# Nanobody replacements against a bacterial cupin domain protein

The target was a bacterial cupin domain-containing protein, possibly one domain of a longer chain. Its site consisted of β-strands and adjoining loops, where hydrophobic side chains lay among several lysines.

Target sequence: MKTASLRNDLNYNEDKVAVTVMMETESSKEIRILFRKGQTMKEHKAGFPITVEIHEGAIEFGVKGEKMSLRTGDLISLEANVPHDLLAQEDSIVRLTLSKFDSVARVEKVIE

Starting nanobody (VHH) sequence: DVQLVESGGGLVQPGGSLRLSCAASGFTFSNSNMGWFRQAPGKEREFIGAINVLIDTTYYADSEQGRFTISRDNSKNTLYLQMNSLRPEDTAVYYCAKARDVNLLMESVSDVDYWGQGTLVTVSS

All structures and binding effects described here came from computation, not from experiment. Residues are numbered sequentially along each chain, without an antibody numbering scheme.

In the starting model, the nanobody's CDR2 lay against the strands, CDR3 reached the region around target Lys16, and framework Asp62 formed a salt bridge with target Lys42. Each mutant was made from and compared with the current lead, initially the starting design. All replacements were in the binder.

## Asp56→His

Asp56→His was predicted to stabilize the complex. In CDR2, the aspartate had rested only against target Phe48. Histidine kept that contact, packed against target Lys29 and Leu98, and hydrogen-bonded to Lys29, while its backbone paired with that of target Gly47. A ring that offers both a flat face and polar nitrogens probably suited this mixed patch. The mutant became the current lead.

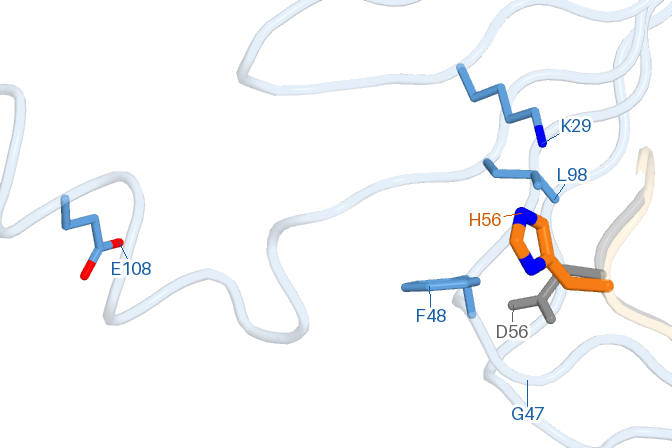
Asp56→His, with the old side chain in gray, the new one in orange, and target residues including Lys29, Gly47, Phe48 and Leu98 in blue. Dashes in these pictures mark polar contacts in a single prediction; a bond that most other predictions lack is treated as absent in the text.

## Thr58→Trp

Thr58→Trp left the modelled interaction about the same. Threonine had only grazed target Lys45, whereas tryptophan made a backbone hydrogen bond with it and covered target Ala46 and Gly47. Binder Thr57 gained packing but lost its hydrogen bond to the Lys45 backbone, so gains and losses may have cancelled. The replacement was not kept.

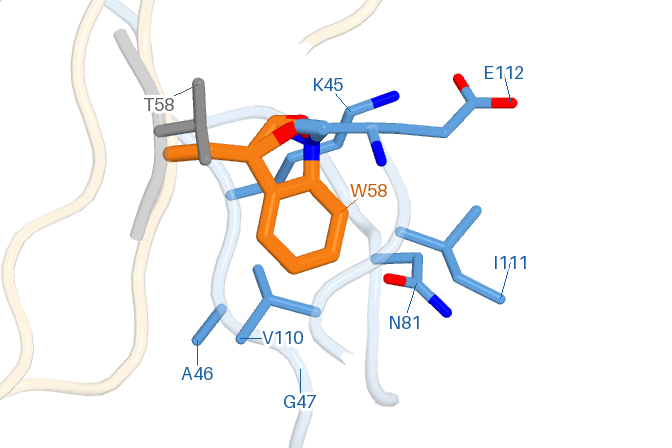
Thr58→Trp beside target Lys45, Ala46, Gly47 and Asn81.

## Leu54→Tyr + His56→Asp

The predicted effect of Leu54→Tyr + His56→Asp was strongly negative, and no reliable pose emerged. In the current lead, Leu54 sat against target Val19 and Val21. A larger, more polar tyrosine may have fitted poorly there, but the mutant also undid the favorable histidine, so the two costs could not be separated.

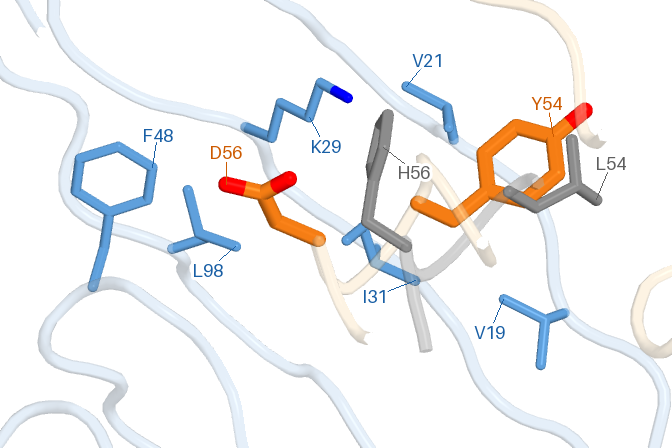
Leu54→Tyr + His56→Asp with target Val19, Val21, Lys29 and Phe48.

## Val53→Tyr + Thr58→Ile + Glu107→Lys

With Val53→Tyr + Thr58→Ile + Glu107→Lys, the modelled interaction got much weaker, and the binder could not be placed with confidence. The two CDR2 residues had made only marginal contacts, while Glu107 in CDR3 had formed a salt bridge with target Lys16. Charge reversal beside that lysine was a plausible cause, though it was not tested alone.

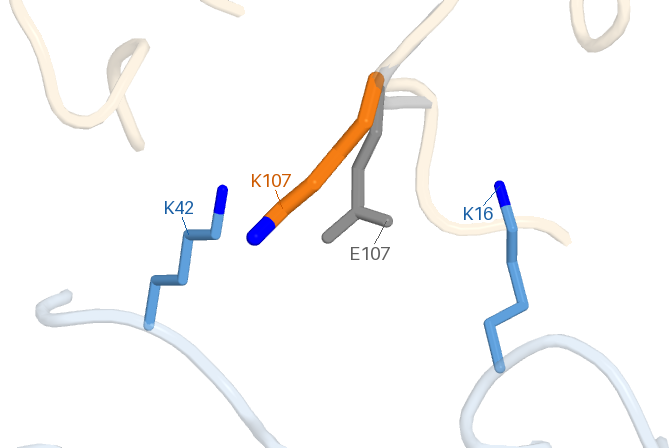
Glu107→Lys, laid onto the current lead's pose, near target Lys16 and Lys42.

## Leu105→Glu + Asp111→Tyr

Leu105→Glu + Asp111→Tyr was predicted to destabilize the complex severely, leaving no dependable pose. Leu105 had packed against target Val17 and Met41, and Asp111 had paired with target Lys16. These CDR3 replacements put a charge at a hydrophobic contact and removed a salt-bridge partner, either of which could have hurt.

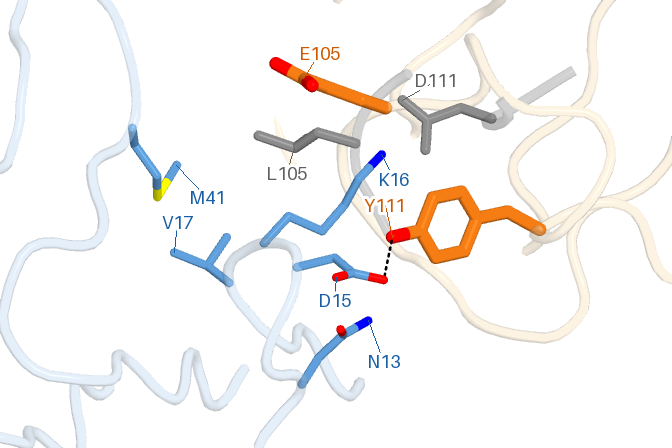
Leu105→Glu + Asp111→Tyr with target Lys16, Val17 and Met41.

## Tyr59→Thr + Asp111→Asn

Tyr59→Thr + Asp111→Asn had a large negative predicted effect, and the binder's placement was uncertain. Tyr59 had only brushed target Glu43 and His44. Asparagine resembles aspartate in shape but lacks its charge, so losing the salt bridge to target Lys16 may have mattered, although a structural role for the tyrosine remained possible.

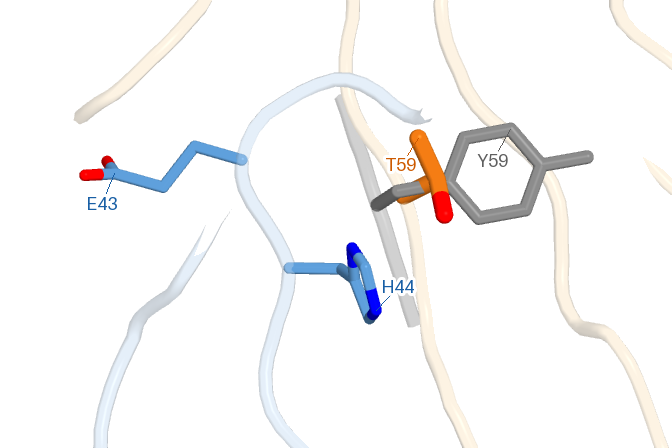
Tyr59→Thr beside target Glu43 and His44.

## Val53→Leu + Thr58→Trp + Asp101→Asn

The modelled interaction got stronger with Val53→Leu + Thr58→Trp + Asp101→Asn. In place of threonine's glancing contact, Trp58 formed a backbone hydrogen bond with target Lys45 and spread over Lys45, Ala46, Gly47 and Asn81. Neither Leu53 nor Asn101 touched the target steadily. Nearby, binder Ile55 traded target Leu96 for Val19, which binder Leu54 released, and binder Tyr59 settled against target His44.

Since tryptophan alone had made little difference, the gain apparently needed one or both of the other replacements, perhaps through loop shape. All three were carried forward in the current lead.

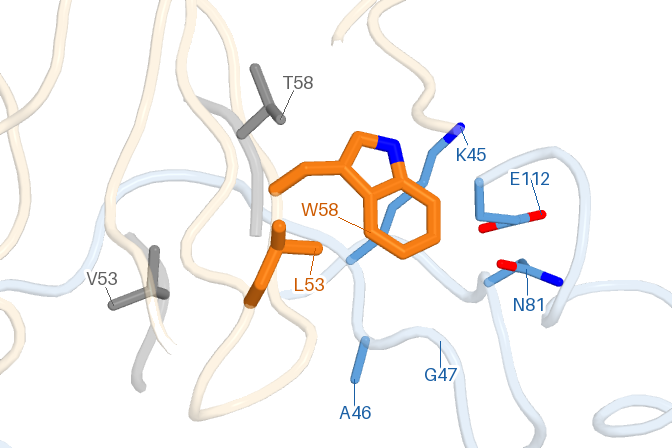
Thr58→Trp + Val53→Leu with target Lys45, Ala46, Gly47 and Asn81.

## Trp58→Lys

Trp58→Lys was predicted to destabilize the complex greatly. Lysine retained the backbone hydrogen bond and packing with target Lys45 but lost target Ala46, Gly47 and Asn81. In this background the broad indole ring seemed important, and a positive charge near Lys45 may have added to the penalty.

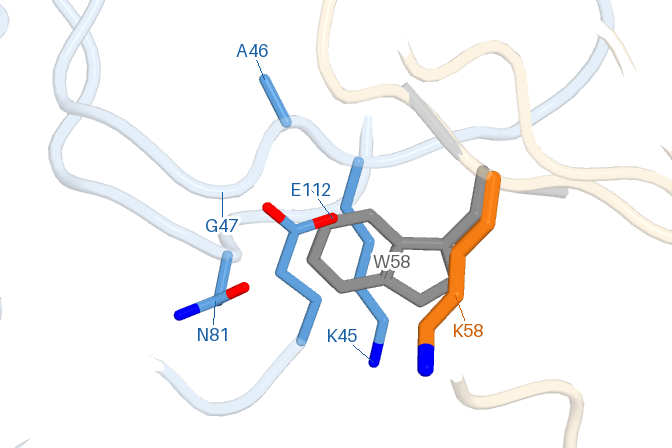
Trp58→Lys beside target Lys45, Ala46, Gly47 and Asn81.

## Leu104→Trp

For Leu104→Trp, the predicted effect was negative. This CDR3 leucine had touched target Asn13 and Lys16, whereas tryptophan reached only Lys16. Binder Leu105 also lost target Val17, and binder Glu107 lost its salt bridge to Lys16, suggesting that the bulky ring disturbed the loop.

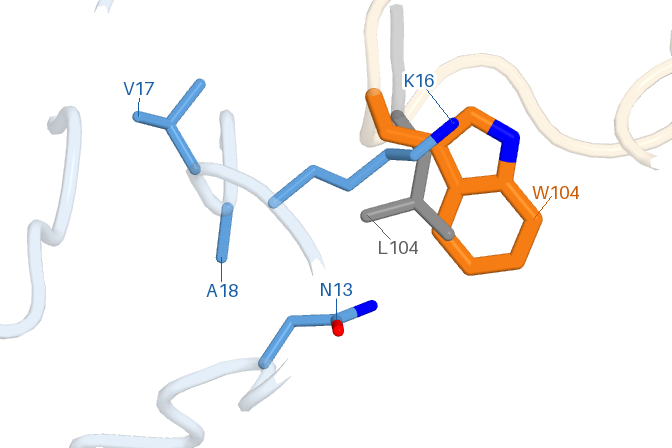
Leu104→Trp with target Asn13, Lys16, Val17 and Ala18.

## Trp58→Arg + Leu105→Ile

Trp58→Arg + Leu105→Ile made the modelled interaction far weaker. Both positions kept their backbone hydrogen bonds, but arginine lost all of the tryptophan's packing, and isoleucine lost target Val17 and Met41. Backbone bonds apparently could not compensate for missing side-chain contact, though each replacement's share was unknown.

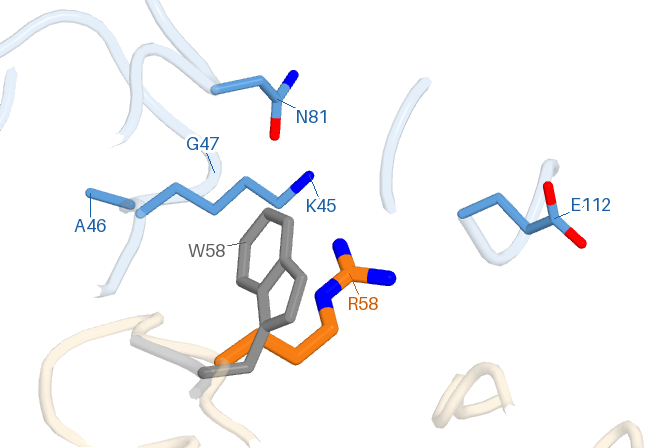
Trp58→Arg near target Lys45, Ala46, Gly47 and Asn81.

## Leu105→Phe

Leu105→Phe was predicted to destabilize the complex. Phenylalanine preserved the backbone hydrogen bond to target Lys16 and the contact with Met41, but not that with Val17. The salt bridges from binder Asp62 and Glu107 also disappeared, so accommodating the ring may have shifted the binder.

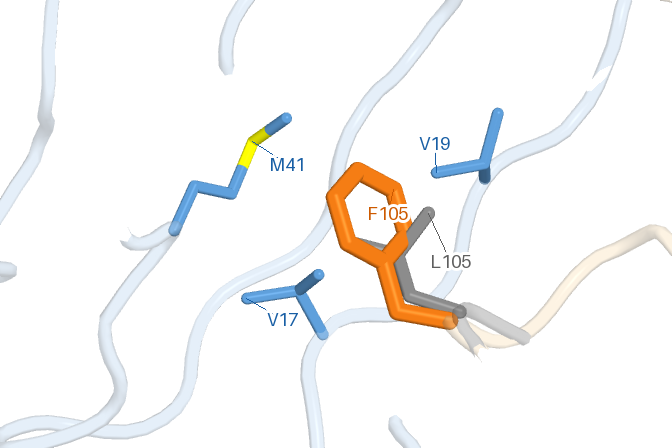
Leu105→Phe with target Val17, Val19 and Met41.

## Ile55→Thr

After Ile55→Thr, the modelled interaction got much weaker, with no trustworthy pose. Isoleucine had rested on target Val19 and Ile31, two hydrophobic strand residues. Threonine is also β-branched but is smaller and polar, which suggested that this CDR2 position needed nonpolar bulk.

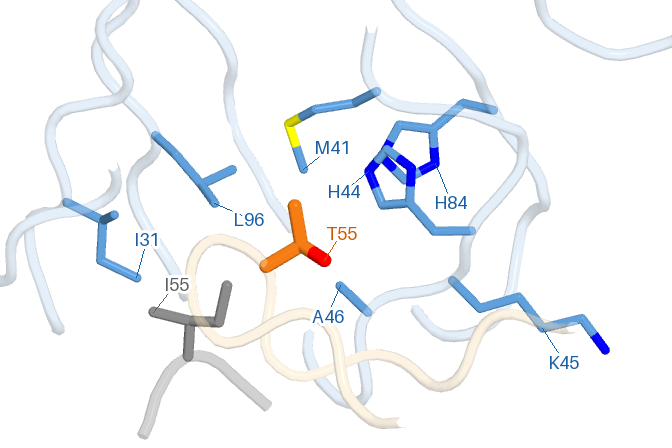
Ile55→Thr, laid onto the current lead's pose, among target residues including Ile31, Met41, His44 and Leu96.

## Ile51→Tyr + Thr57→Gln + Leu104→Val

The predicted effect of Ile51→Tyr + Thr57→Gln + Leu104→Val was sharply negative, and no convincing pose was found. Thr57 had contacted target His44, and Leu104 had contacted target Asn13 and Lys16. Ile51 had no persistent target contact, so tyrosine there might have disturbed the nanobody itself. The contacts did not single out a cause.

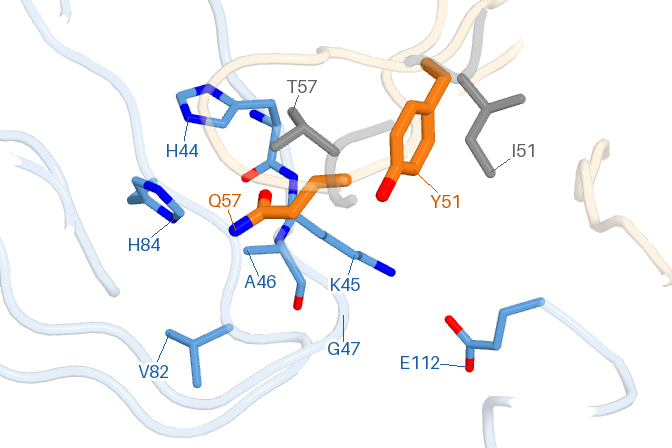
Thr57→Gln + Ile51→Tyr, laid onto the current lead's pose, near target His44, Lys45, Ala46 and Gly47.

## Thr57→Leu + Ala99→Gly

Thr57→Leu + Ala99→Gly was predicted to stabilize the complex. Leucine kept threonine's contact with target His44 and extended to Ala46, although binder Leu105 lost target Val17. Thr57 had already lost its hydrogen bond to target Lys45 in the current lead, so exchanging its hydroxyl for more hydrocarbon probably cost little. Position 99 in CDR3 had no steady target contact before or after, but an indirect contribution was possible. Both replacements entered the current lead.

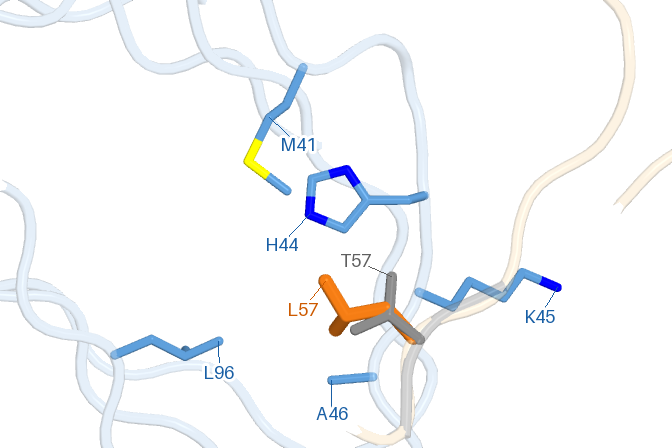
Thr57→Leu beside target Met41, His44, Lys45 and Ala46.

## His56→Gly + Trp58→Ile

His56→Gly + Trp58→Ile left the modelled interaction far weaker. Glycine only skimmed the target, giving up histidine's hydrogen bonds and its packing against target Lys29, Phe48 and Leu98. Isoleucine kept the backbone bond to target Lys45 but touched Glu112 instead of Ala46 and Gly47. Removing both rings probably stripped too much surface from CDR2.

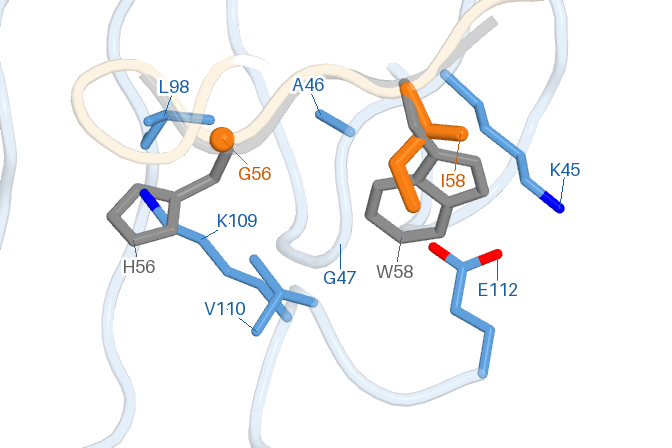
His56→Gly + Trp58→Ile with target Lys45, Ala46, Gly47, Leu98 and Glu112.

## His56→Leu + Trp58→Gln + Leu105→Phe

A large negative effect was predicted for His56→Leu + Trp58→Gln + Leu105→Phe. Leu56 still met target Gly47, Phe48 and Leu98 but lost Lys29, to which its side chain could not hydrogen-bond. Gln58 contacted only target Lys45, and Phe105 lost the backbone bond to target Lys16. Binder Glu107 switched from Lys16 to target Lys42, which lost its bridge with binder Asp62. Several of these losses may have added up.

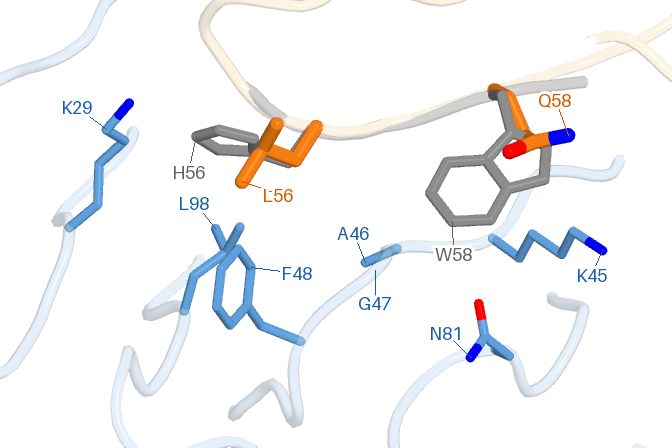
His56→Leu + Trp58→Gln with target Lys29, Lys45, Phe48 and Leu98.

## His56→Tyr + Leu57→Trp + Trp58→Thr

His56→Tyr + Leu57→Trp + Trp58→Thr was predicted to destabilize the complex greatly. Tyr56 kept target Gly47, Phe48 and Leu98 but lost Lys29. Trp57 retained target His44 and exchanged Ala46 for Met41, which binder Leu105 no longer touched. Thr58 held only its backbone bond. Aromatic bulk at neighboring positions apparently did not substitute for the earlier arrangement.

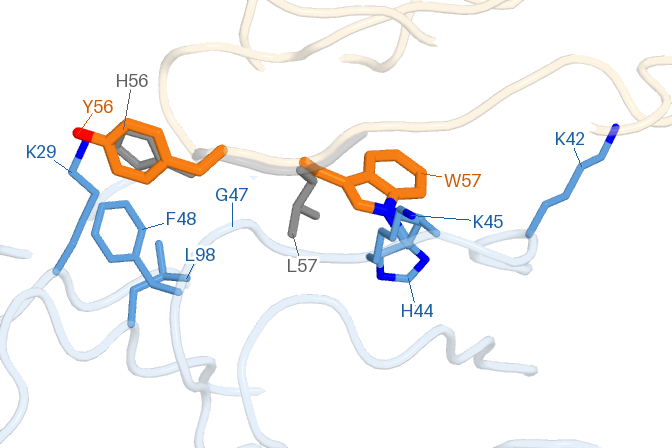
His56→Tyr + Leu57→Trp near target Lys29, His44, Phe48 and Leu98.

## The resulting design

The best design was the lead reached with Thr57→Leu + Ala99→Gly. In all it carried Val53→Leu + Asp56→His + Thr57→Leu + Thr58→Trp + Ala99→Gly + Asp101→Asn. Its interface was confidently predicted, and its modelled interaction was far stronger than that of the starting design.

Final sequence: DVQLVESGGGLVQPGGSLRLSCAASGFTFSNSNMGWFRQAPGKEREFIGAINLLIHLWYYADSEQGRFTISRDNSKNTLYLQMNSLRPEDTAVYYCAKGRNVNLLMESVSDVDYWGQGTLVTVSS

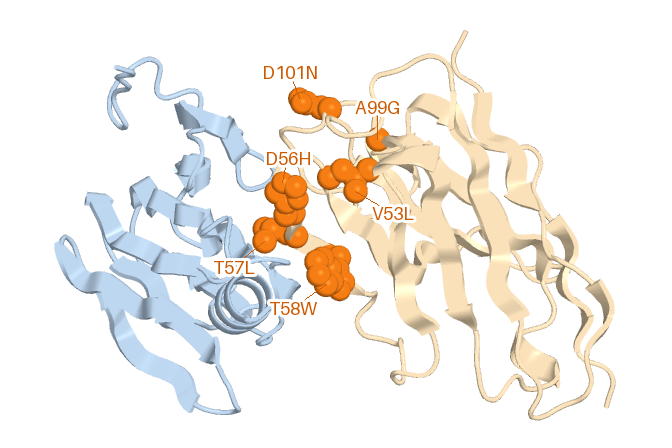
The whole final complex, with the target in pale blue, the binder in pale orange and the side chains that differ from the start as orange spheres.

## What the predictions favored for this target

The predictions favored a continuous CDR2 surface. Aliphatic Leu54 and Ile55 covered target Val21, Val19 and Ile31, and Leu57 lay against target His44 and Ala46. His56 was the only residue tried at its position that was seen to combine a hydrogen bond to target Lys29 with packing against Phe48 and Leu98. At position 58, a broad tryptophan over target Ala46 and Gly47 was preferred once Leu53 and Asn101 were present. Backbone hydrogen bonds from positions 56 and 58 tied the loop to target Gly47 and Lys45.

In CDR3, the favored design paired the backbone of Asn103 with target Val19 and kept leucines at 104 and 105. Acidic Glu107 and Asp111 faced target Lys16, while framework Asp62 faced target Lys42.

Single replacements argued against threonine at 55, lysine at 58, tryptophan at 104 and phenylalanine at 105. The predictions also disfavored removing the acids near target Lys16, although that evidence came only from combined replacements.